Side chains at the interface of a minibinder for Pr1d_22390

The target is the Planctomycetota UPF0102 protein Pr1d_22390: MTSLLTWLPFSFRSAPKSLGERGEIAAARFLKRAGYRIVTTRHRKRYGEIDIIAVDYSASSDTVVFVEVKTRRLDDTTQPAEAVDSARQRRLTHAGLAFLKGHGLLEYASRFDVIEVVWPENQKLPSIRHILDAFPAVGQGQMYS

The starting design is a 66-residue minibinder: MDSKERGKASYAAHRALKAKGYGLEVFRYPDDTATLKVDTPKGERAFHVANKADLDEFVRYVESLQ

Predicted structure:
Amino acid sequence: MTSLLTWLPFSFRSAPKSLGERGEIAAARFLKRAGYRIVTTRHRKRYGEIDIIAVDYSASSDTVVFVEVKTRRLDDTTQPAEAVDSARQRRLTHAGLAFLKGHGLLEYASRFDVIEVVWPENQKLPSIRHILDAFPAVGQGQMYS
Amino acid sequence: MDSKERGKASYAAHRALKAKGYGLEVFRYPDDTATLKVDTPKGERAFHVANKADLDEFVRYVESLQ
């Protein structure tokens, strides 16, 4: 019997996107709709991982925005958004400075934001909480604006 | 309501608030409405924004801050 495997629709399924990856995509889309330019997502350098790097062109001076994305399924909580711990803040600060130095952008304003994506199970669209200036630069002096 | 217009207003508000040392938090819901929370020394004030009139009210509030 001659094989028909070359004729069968062979569904090459990519791995399902993780909740975290879906959250990062949603956060980037939110920022884009808000007028930011997305420079990169899931930025990976030797100094750490930054989830999103964006530029906020909507002000009188451009601002480089380093975004930590937190994704969770709980829809209704009276609890505050989970803070970025100090060790994570230091790693993000180091990675942000490396990005600025590597691209000659130290003269530009920069900041760290947190986006919390609340995505309950069985909902097609998430809620987005955007905390601007969520923490200052840590351990390397203040990032200057 | 145009989400780009809301984004521009939110950023302008954030810059004005930051110059005074105040905070801004934006919470957007799946129906494309938002809650804008301003954190000042006198406390937090929240604005629910579903249309341009709501946005204009928020902008006027930010402009009125010392």

The binder's first strand pairs with the target strand around I128 and H130. Its first helix reaches target D56, S58, R111, L132 and D133, while a target helix presents F30 and R33. Both the structures and the changes in binding come from a computational model that assesses predicted interfaces, so nothing here is measured. Every replacement is in the binder, and each trial is compared with the current lead, initially the starting design.

Problem 1. What follows from F to K at position 27, in the first strand, with P to E at position 30, in the next loop?

Solution. The variant ranks far worse. Binder F27 lay against target S127, I128 and R129, and P30 against target L125 and S127. Charged side chains may suit this packing poorly, but the variant cannot be placed reliably, and neither replacement is tested alone.

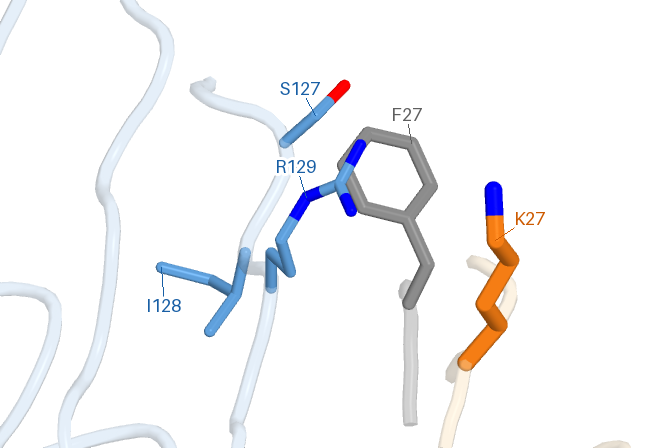
F to K at position 27, overlaid on the earlier pose near target S127, I128 and R129, with the old side chain gray, the new orange and the target's residues blue. Each close-up shows one of several predicted models, with close polar atoms joined by dashes; the text goes by what most predictions agree on, which may be fewer bonds.

Problem 2. How does Y to L at position 11, in the first helix, fare with L to V at position 24, in the first strand?

Solution. The pair is inferior by the score. Binder Y11 rested on target D56 and S58 and hydrogen-bonded to T63, while L24 grazed target H130 and L132. Leucine has no hydroxyl to offer, which may matter, though the new pose is too uncertain to show its contacts.

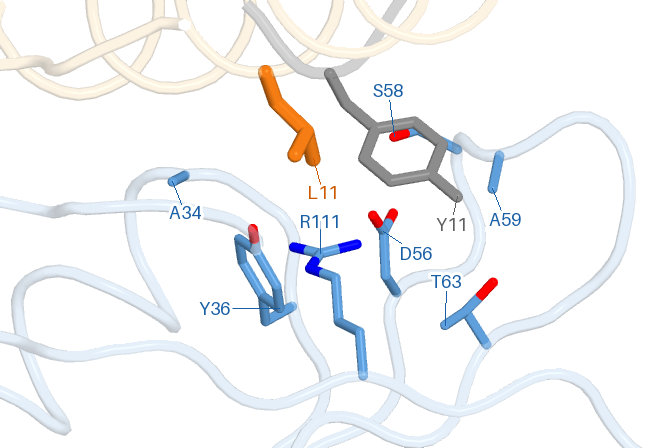
Y to L at position 11, near target D56, S58 and T63.

Problem 3. What does R to Q at position 28, in the first strand, do?

Solution. It makes the design far more likely to bind, by the model, and gives a new current lead. Both residues pack against target F30 and share a backbone hydrogen bond with I128. Arginine, however, held a positive charge near target R33. Neutral glutamine probably relieves that repulsion while preserving the useful contacts.

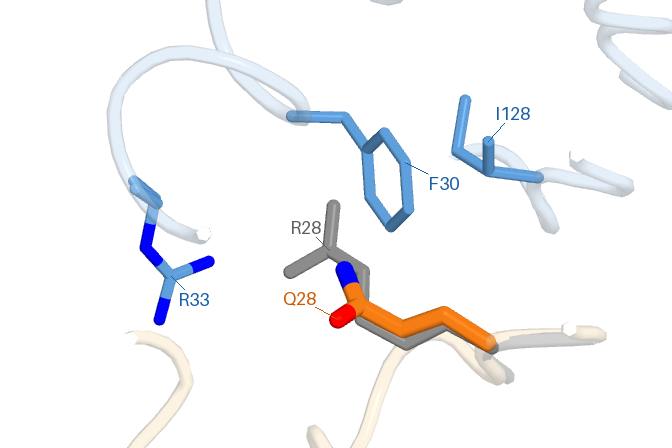
R to Q at position 28, with target F30, R33 and I128.

Problem 4. What comes of K to E at position 4, in the first helix, with V to S at position 26, in the first strand?

Solution. This variant ranks worse. Position 4 loses its backbone hydrogen bond to target R33, whereas position 26 keeps its own to target H130. Serine favors strands less than valine does, but this trial cannot separate the two effects.

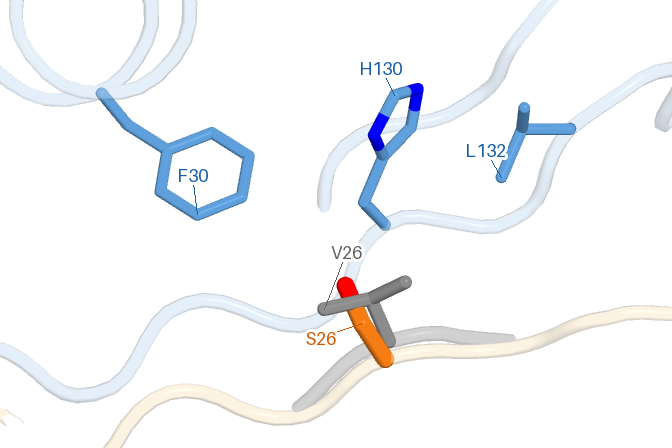
V to S at position 26, near target F30, H130 and L132.

Problem 5. How does S to R at position 3, early in the first helix, compare?

Solution. By the score, it is inferior. Serine sat against target R33, and arginine does too, but brings a like charge close to it. Repulsion is the likely cost.

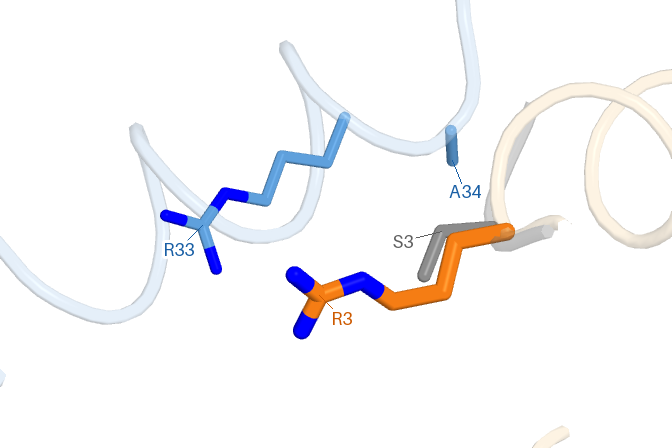
S to R at position 3, beside target R33 and A34.

Problem 6. What happens with Q to I at position 28?

Solution. The design ranks far worse. Isoleucine retains the packing against target F30 and the backbone bond to I128, so the contacts do not explain the drop. The site may prefer a polar, uncharged side chain.

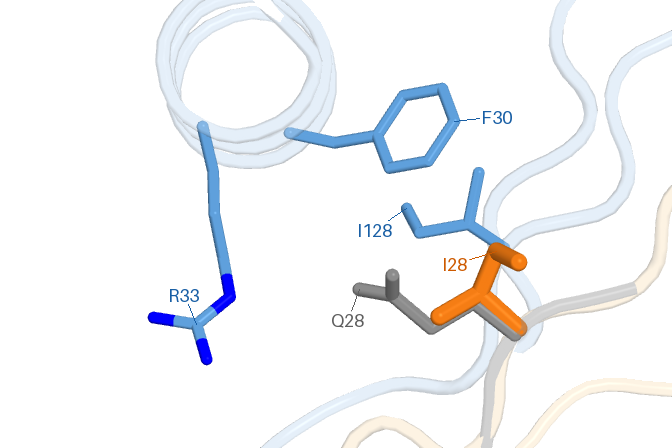
Q to I at position 28, with target F30, R33 and I128.

Problem 7. What is the effect of K to E at position 18, in the first helix, with F to I at position 27?

Solution. Binding becomes far less likely, by the model. A salt bridge to target D133 gives way to two neighboring negative charges, and position 27 keeps target R129 but loses S127. The binder also shifts, taking its S3 and K4 off target R33. Either replacement could contribute.

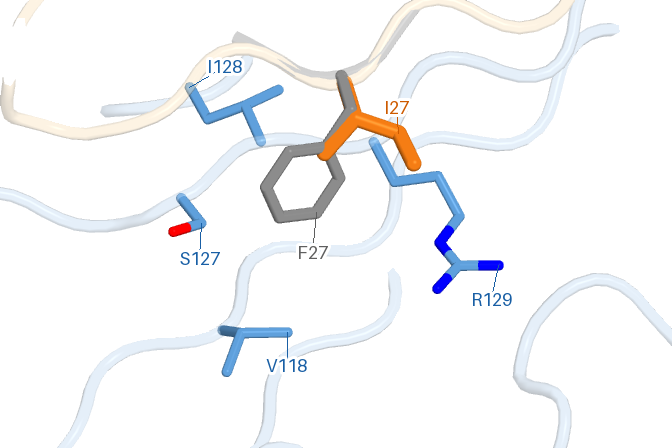
F to I at position 27, near target S127, I128 and R129.

Problem 8. How do D to N at position 32 and D to F at position 39, both in the second strand, fare together?

Solution. The result is superior by the score, and both replacements join Q28 in the current lead. Binder D32 had a salt bridge with target R33, N32 has no lasting contact, and position 39 has none before or after. The contacts leave this gain unexplained, and neither replacement can claim it alone.

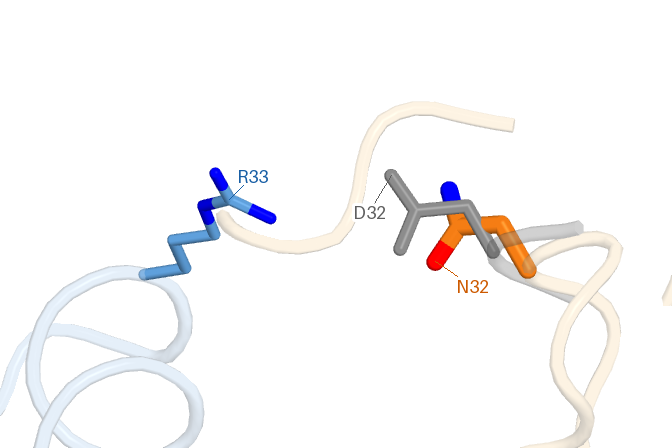
D to N at position 32, with target R33.

Problem 9. What follows from K to Y at position 8, in the first helix, with Q to L at position 28?

Solution. The combination ranks far worse. Position 8 only brushes target A34 either way, and L28 keeps glutamine's contacts with target F30 and I128. Binder E25 gains packing against target I131, but L24 loses its backbone bond to target L132. A poor match for hydrophobic residues at 28 would fit trial 6.

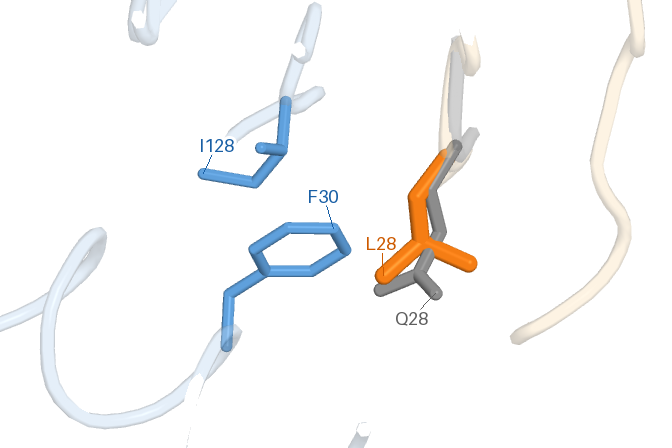
Q to L at position 28, beside target F30 and I128.

Problem 10. Where does V to N at position 26 leave the design?

Solution. It is far inferior by the score. The backbone bond to target H130 survives, but binder L24 loses its bond and packing with target L132, and binder H14 leaves target R111. Valine, a good strand former, may keep these neighbors in place better than asparagine can.

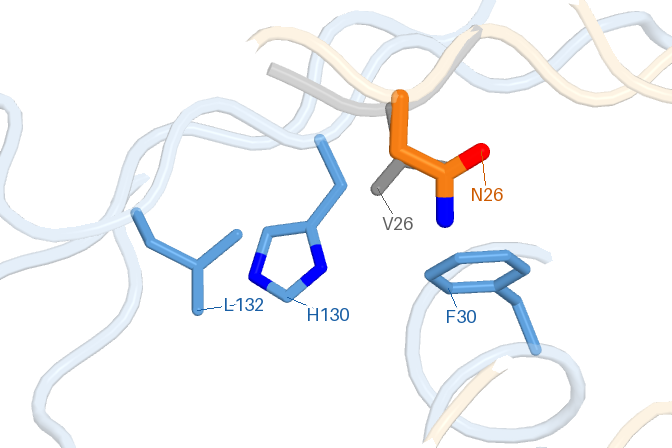
V to N at position 26, near target F30, H130 and L132.

Problem 11. What results from K to Q at position 18 with Q to H at position 28?

Solution. By the model, this variant is far less likely to bind. The salt bridge to target D133 becomes a hydrogen bond, while H28 still meets target F30 and I128. The pose moves: binder Y11 trades packing on target D56 for R111, which binder H14 loses. These changes do not reveal which replacement is responsible.

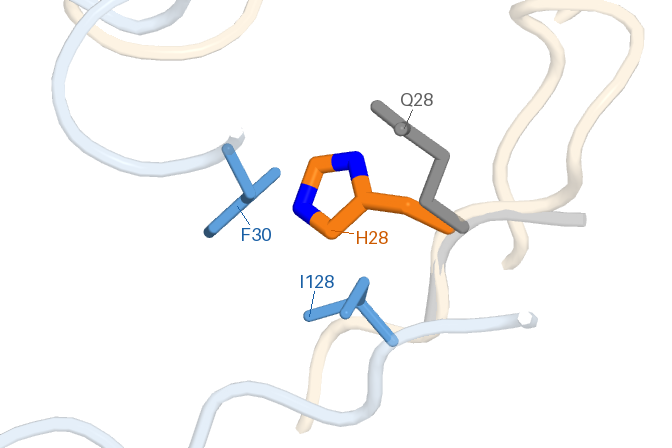
Q to H at position 28, beside target F30 and I128.

Problem 12. How does L to K at position 24 fare?

Solution. It ranks far worse. Leucine both packed against target L132 and bonded to its backbone, whereas lysine hardly reaches it. Binder H14 also loses target R111. A charged side chain seems a poor substitute in this leucine-to-leucine contact.

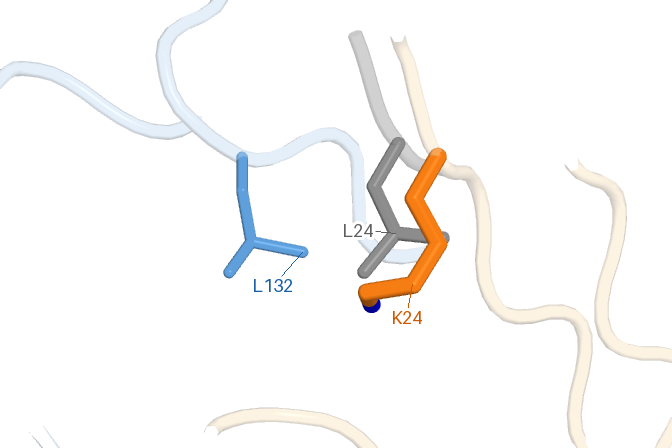
L to K at position 24, with target L132.

Problem 13. What does R to I at position 15, in the first helix, do?

Solution. The variant is inferior by the score. Arginine skimmed target D56, S58, A59 and S61, and isoleucine makes no stable contact. Binder Y11 takes over from H14 against target R111, and binder L24 loses its hold on target L132. A positive charge near acidic D56 may help even at a distance.

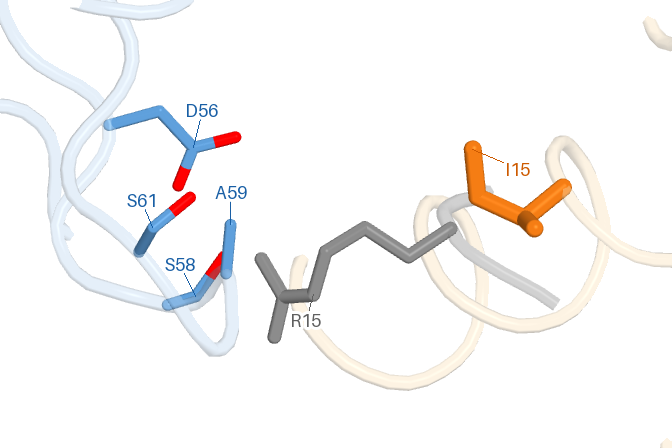
R to I at position 15, near target D56, S58, A59 and S61.

Problem 14. What happens when K to G at position 18 accompanies L to V at position 24?

Solution. Together they rank far worse. Position 18 lets go of target D133 and position 24 of target L132. Binder H14 and P30 also lose target R111 and S127, respectively. Glycine may loosen the helix and valine may be too short, but their shares are unknown.

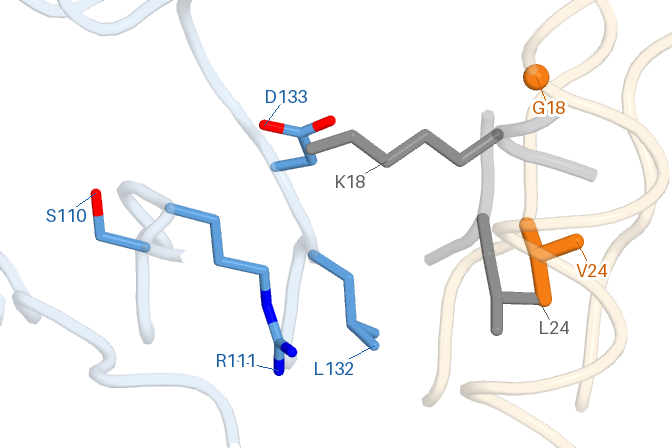
L to V at position 24 and K to G at position 18, near target R111, L132 and D133.

Problem 15. How does K to E at position 4 fare alone?

Solution. It ranks about level with the current lead and is not kept. The bond to target R33 persists, and since it joins backbones it needs no particular side chain. This points to S26 as the likelier cost in trial 4, although that trial used an earlier lead.

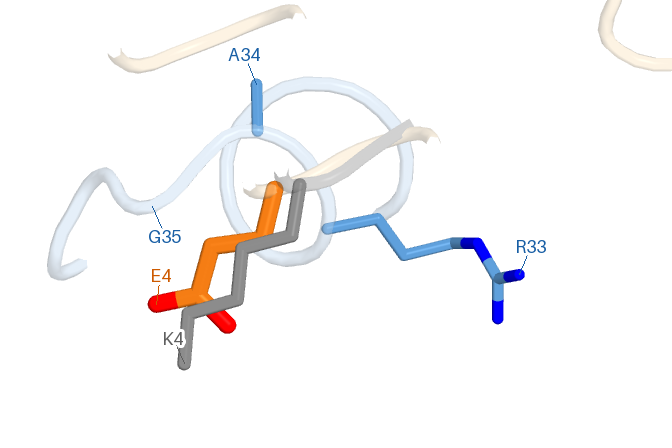
K to E at position 4, beside target R33, A34 and G35.

Problem 16. What comes of K to W at position 4 with Q to M at position 28?

Solution. By the score, the pair is far inferior. Both positions keep their backbone bonds, M28 packs against target I128 as well as F30, and binder S3 gains a hydrogen bond to the backbone of target R33. Binder L24, however, loses its backbone bond to target L132. The added contacts may fail to offset that loss or the removal of glutamine.

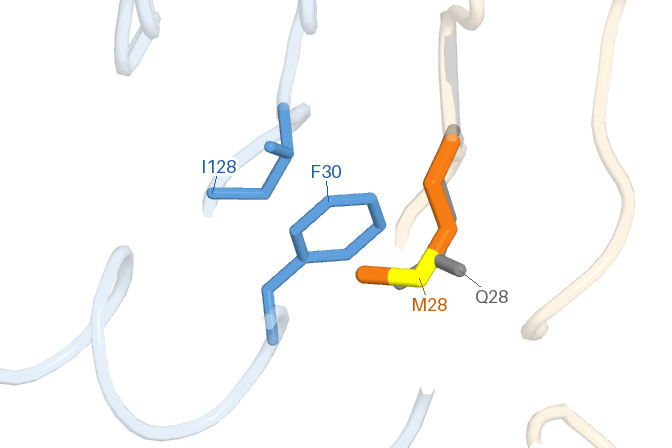
Q to M at position 28, with target F30 and I128.

Problem 17. How does V to I at position 26 with Q to L at position 28 compare?

Solution. The design is far less likely to bind, by the model. Binder I26 keeps the bond to target H130 and adds packing against L132, while L28 holds glutamine's contacts. Binder L24 again loses its backbone bond. The L28 shared with trial 9 is a plausible cause, though it is never tested alone.

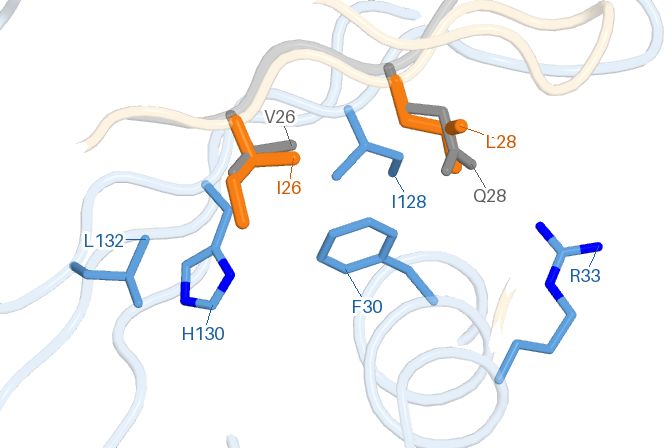
V to I at position 26 and Q to L at position 28, near target F30, I128, H130 and L132.

Problem 18. What is the effect of Y to R at position 11?

Solution. The variant ranks better and becomes the current lead. Tyrosine hydrogen-bonded to the backbone of target A34, G35 and Y36, and lay against these, D56 and S58. Arginine bonds to the backbone of target A34 and Y57, packs against G35, Y36 and D56, and adds a salt bridge to D56, the probable source of the gain. Elsewhere, binder E25 gains target I131 and binder K4 loses its bond to target R33.

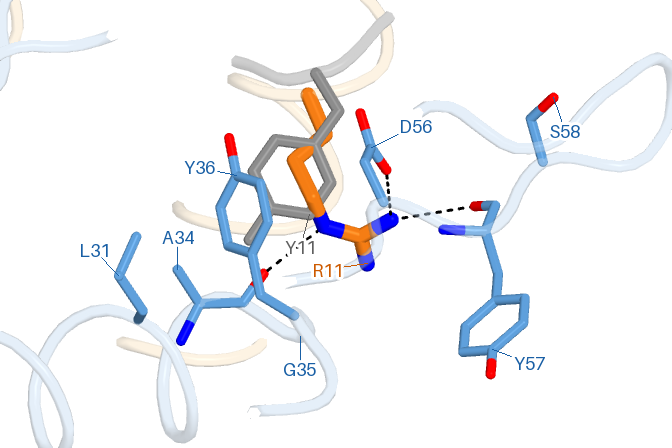
Y to R at position 11, among target A34, G35, Y36, D56 and Y57.

Problem 19. What does K to Q at position 18 do alone?

Solution. The ranking is essentially unchanged, and K18 stays. A hydrogen bond replaces the salt bridge and packing with target D133, binder H14 loses its bond to that residue, and binder E25 leaves target I131. A neutral donor appears sufficient here, which suggests that H28 was the main cost in trial 11, on an earlier lead.

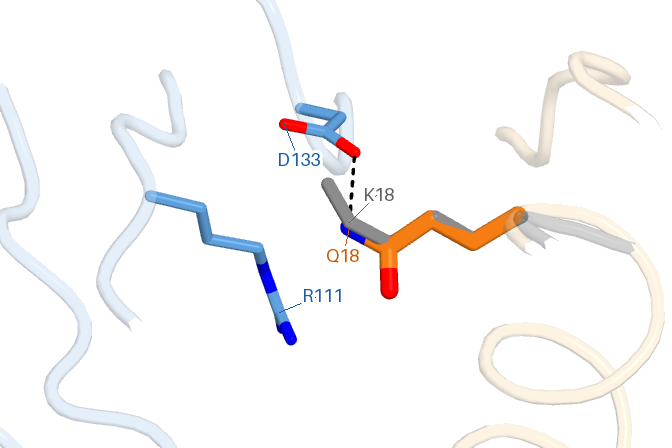
K to Q at position 18, near target R111 and D133.

The best design overall carries R11, Q28, N32 and F39, ranks far better than the start and has a confidently predicted interface: MDSKERGKASRAAHRALKAKGYGLEVFQYPDNTATLKVFTPKGERAFHVANKADLDEFVRYVESLQ

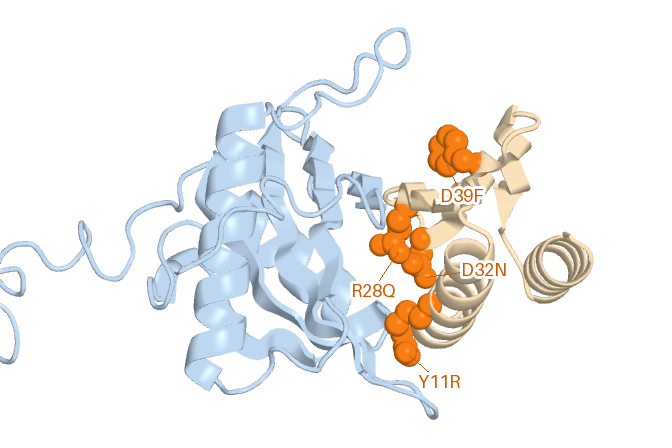
The final complex, with the target pale blue, the binder pale orange and the side chains that differ from the start as orange spheres.

The predictions favor a binder strand whose positions 24, 26 and 28 pair with the backbone of target L132, H130 and I128. They prefer hydrophobic leucine at 24, strand-forming valine at 26 and neutral, polar glutamine at 28. Alongside these, binder E25 forms a salt bridge with target R129, and F27 and P30 pack around target S127, though none is tested alone. N32 and F39 are favored as a pair, for reasons the contacts do not show.

On the helix, the predictions favor arginine at 11 and 15, facing target D56, and lysine or glutamine at 18, facing target D133, with binder H14 lying against target R111 and L132. They disfavor positive charge at 3 or 28 beside target R33, hydrophobic replacements at 28, polar ones at 24 or 26, and probably negative charge beside target D133.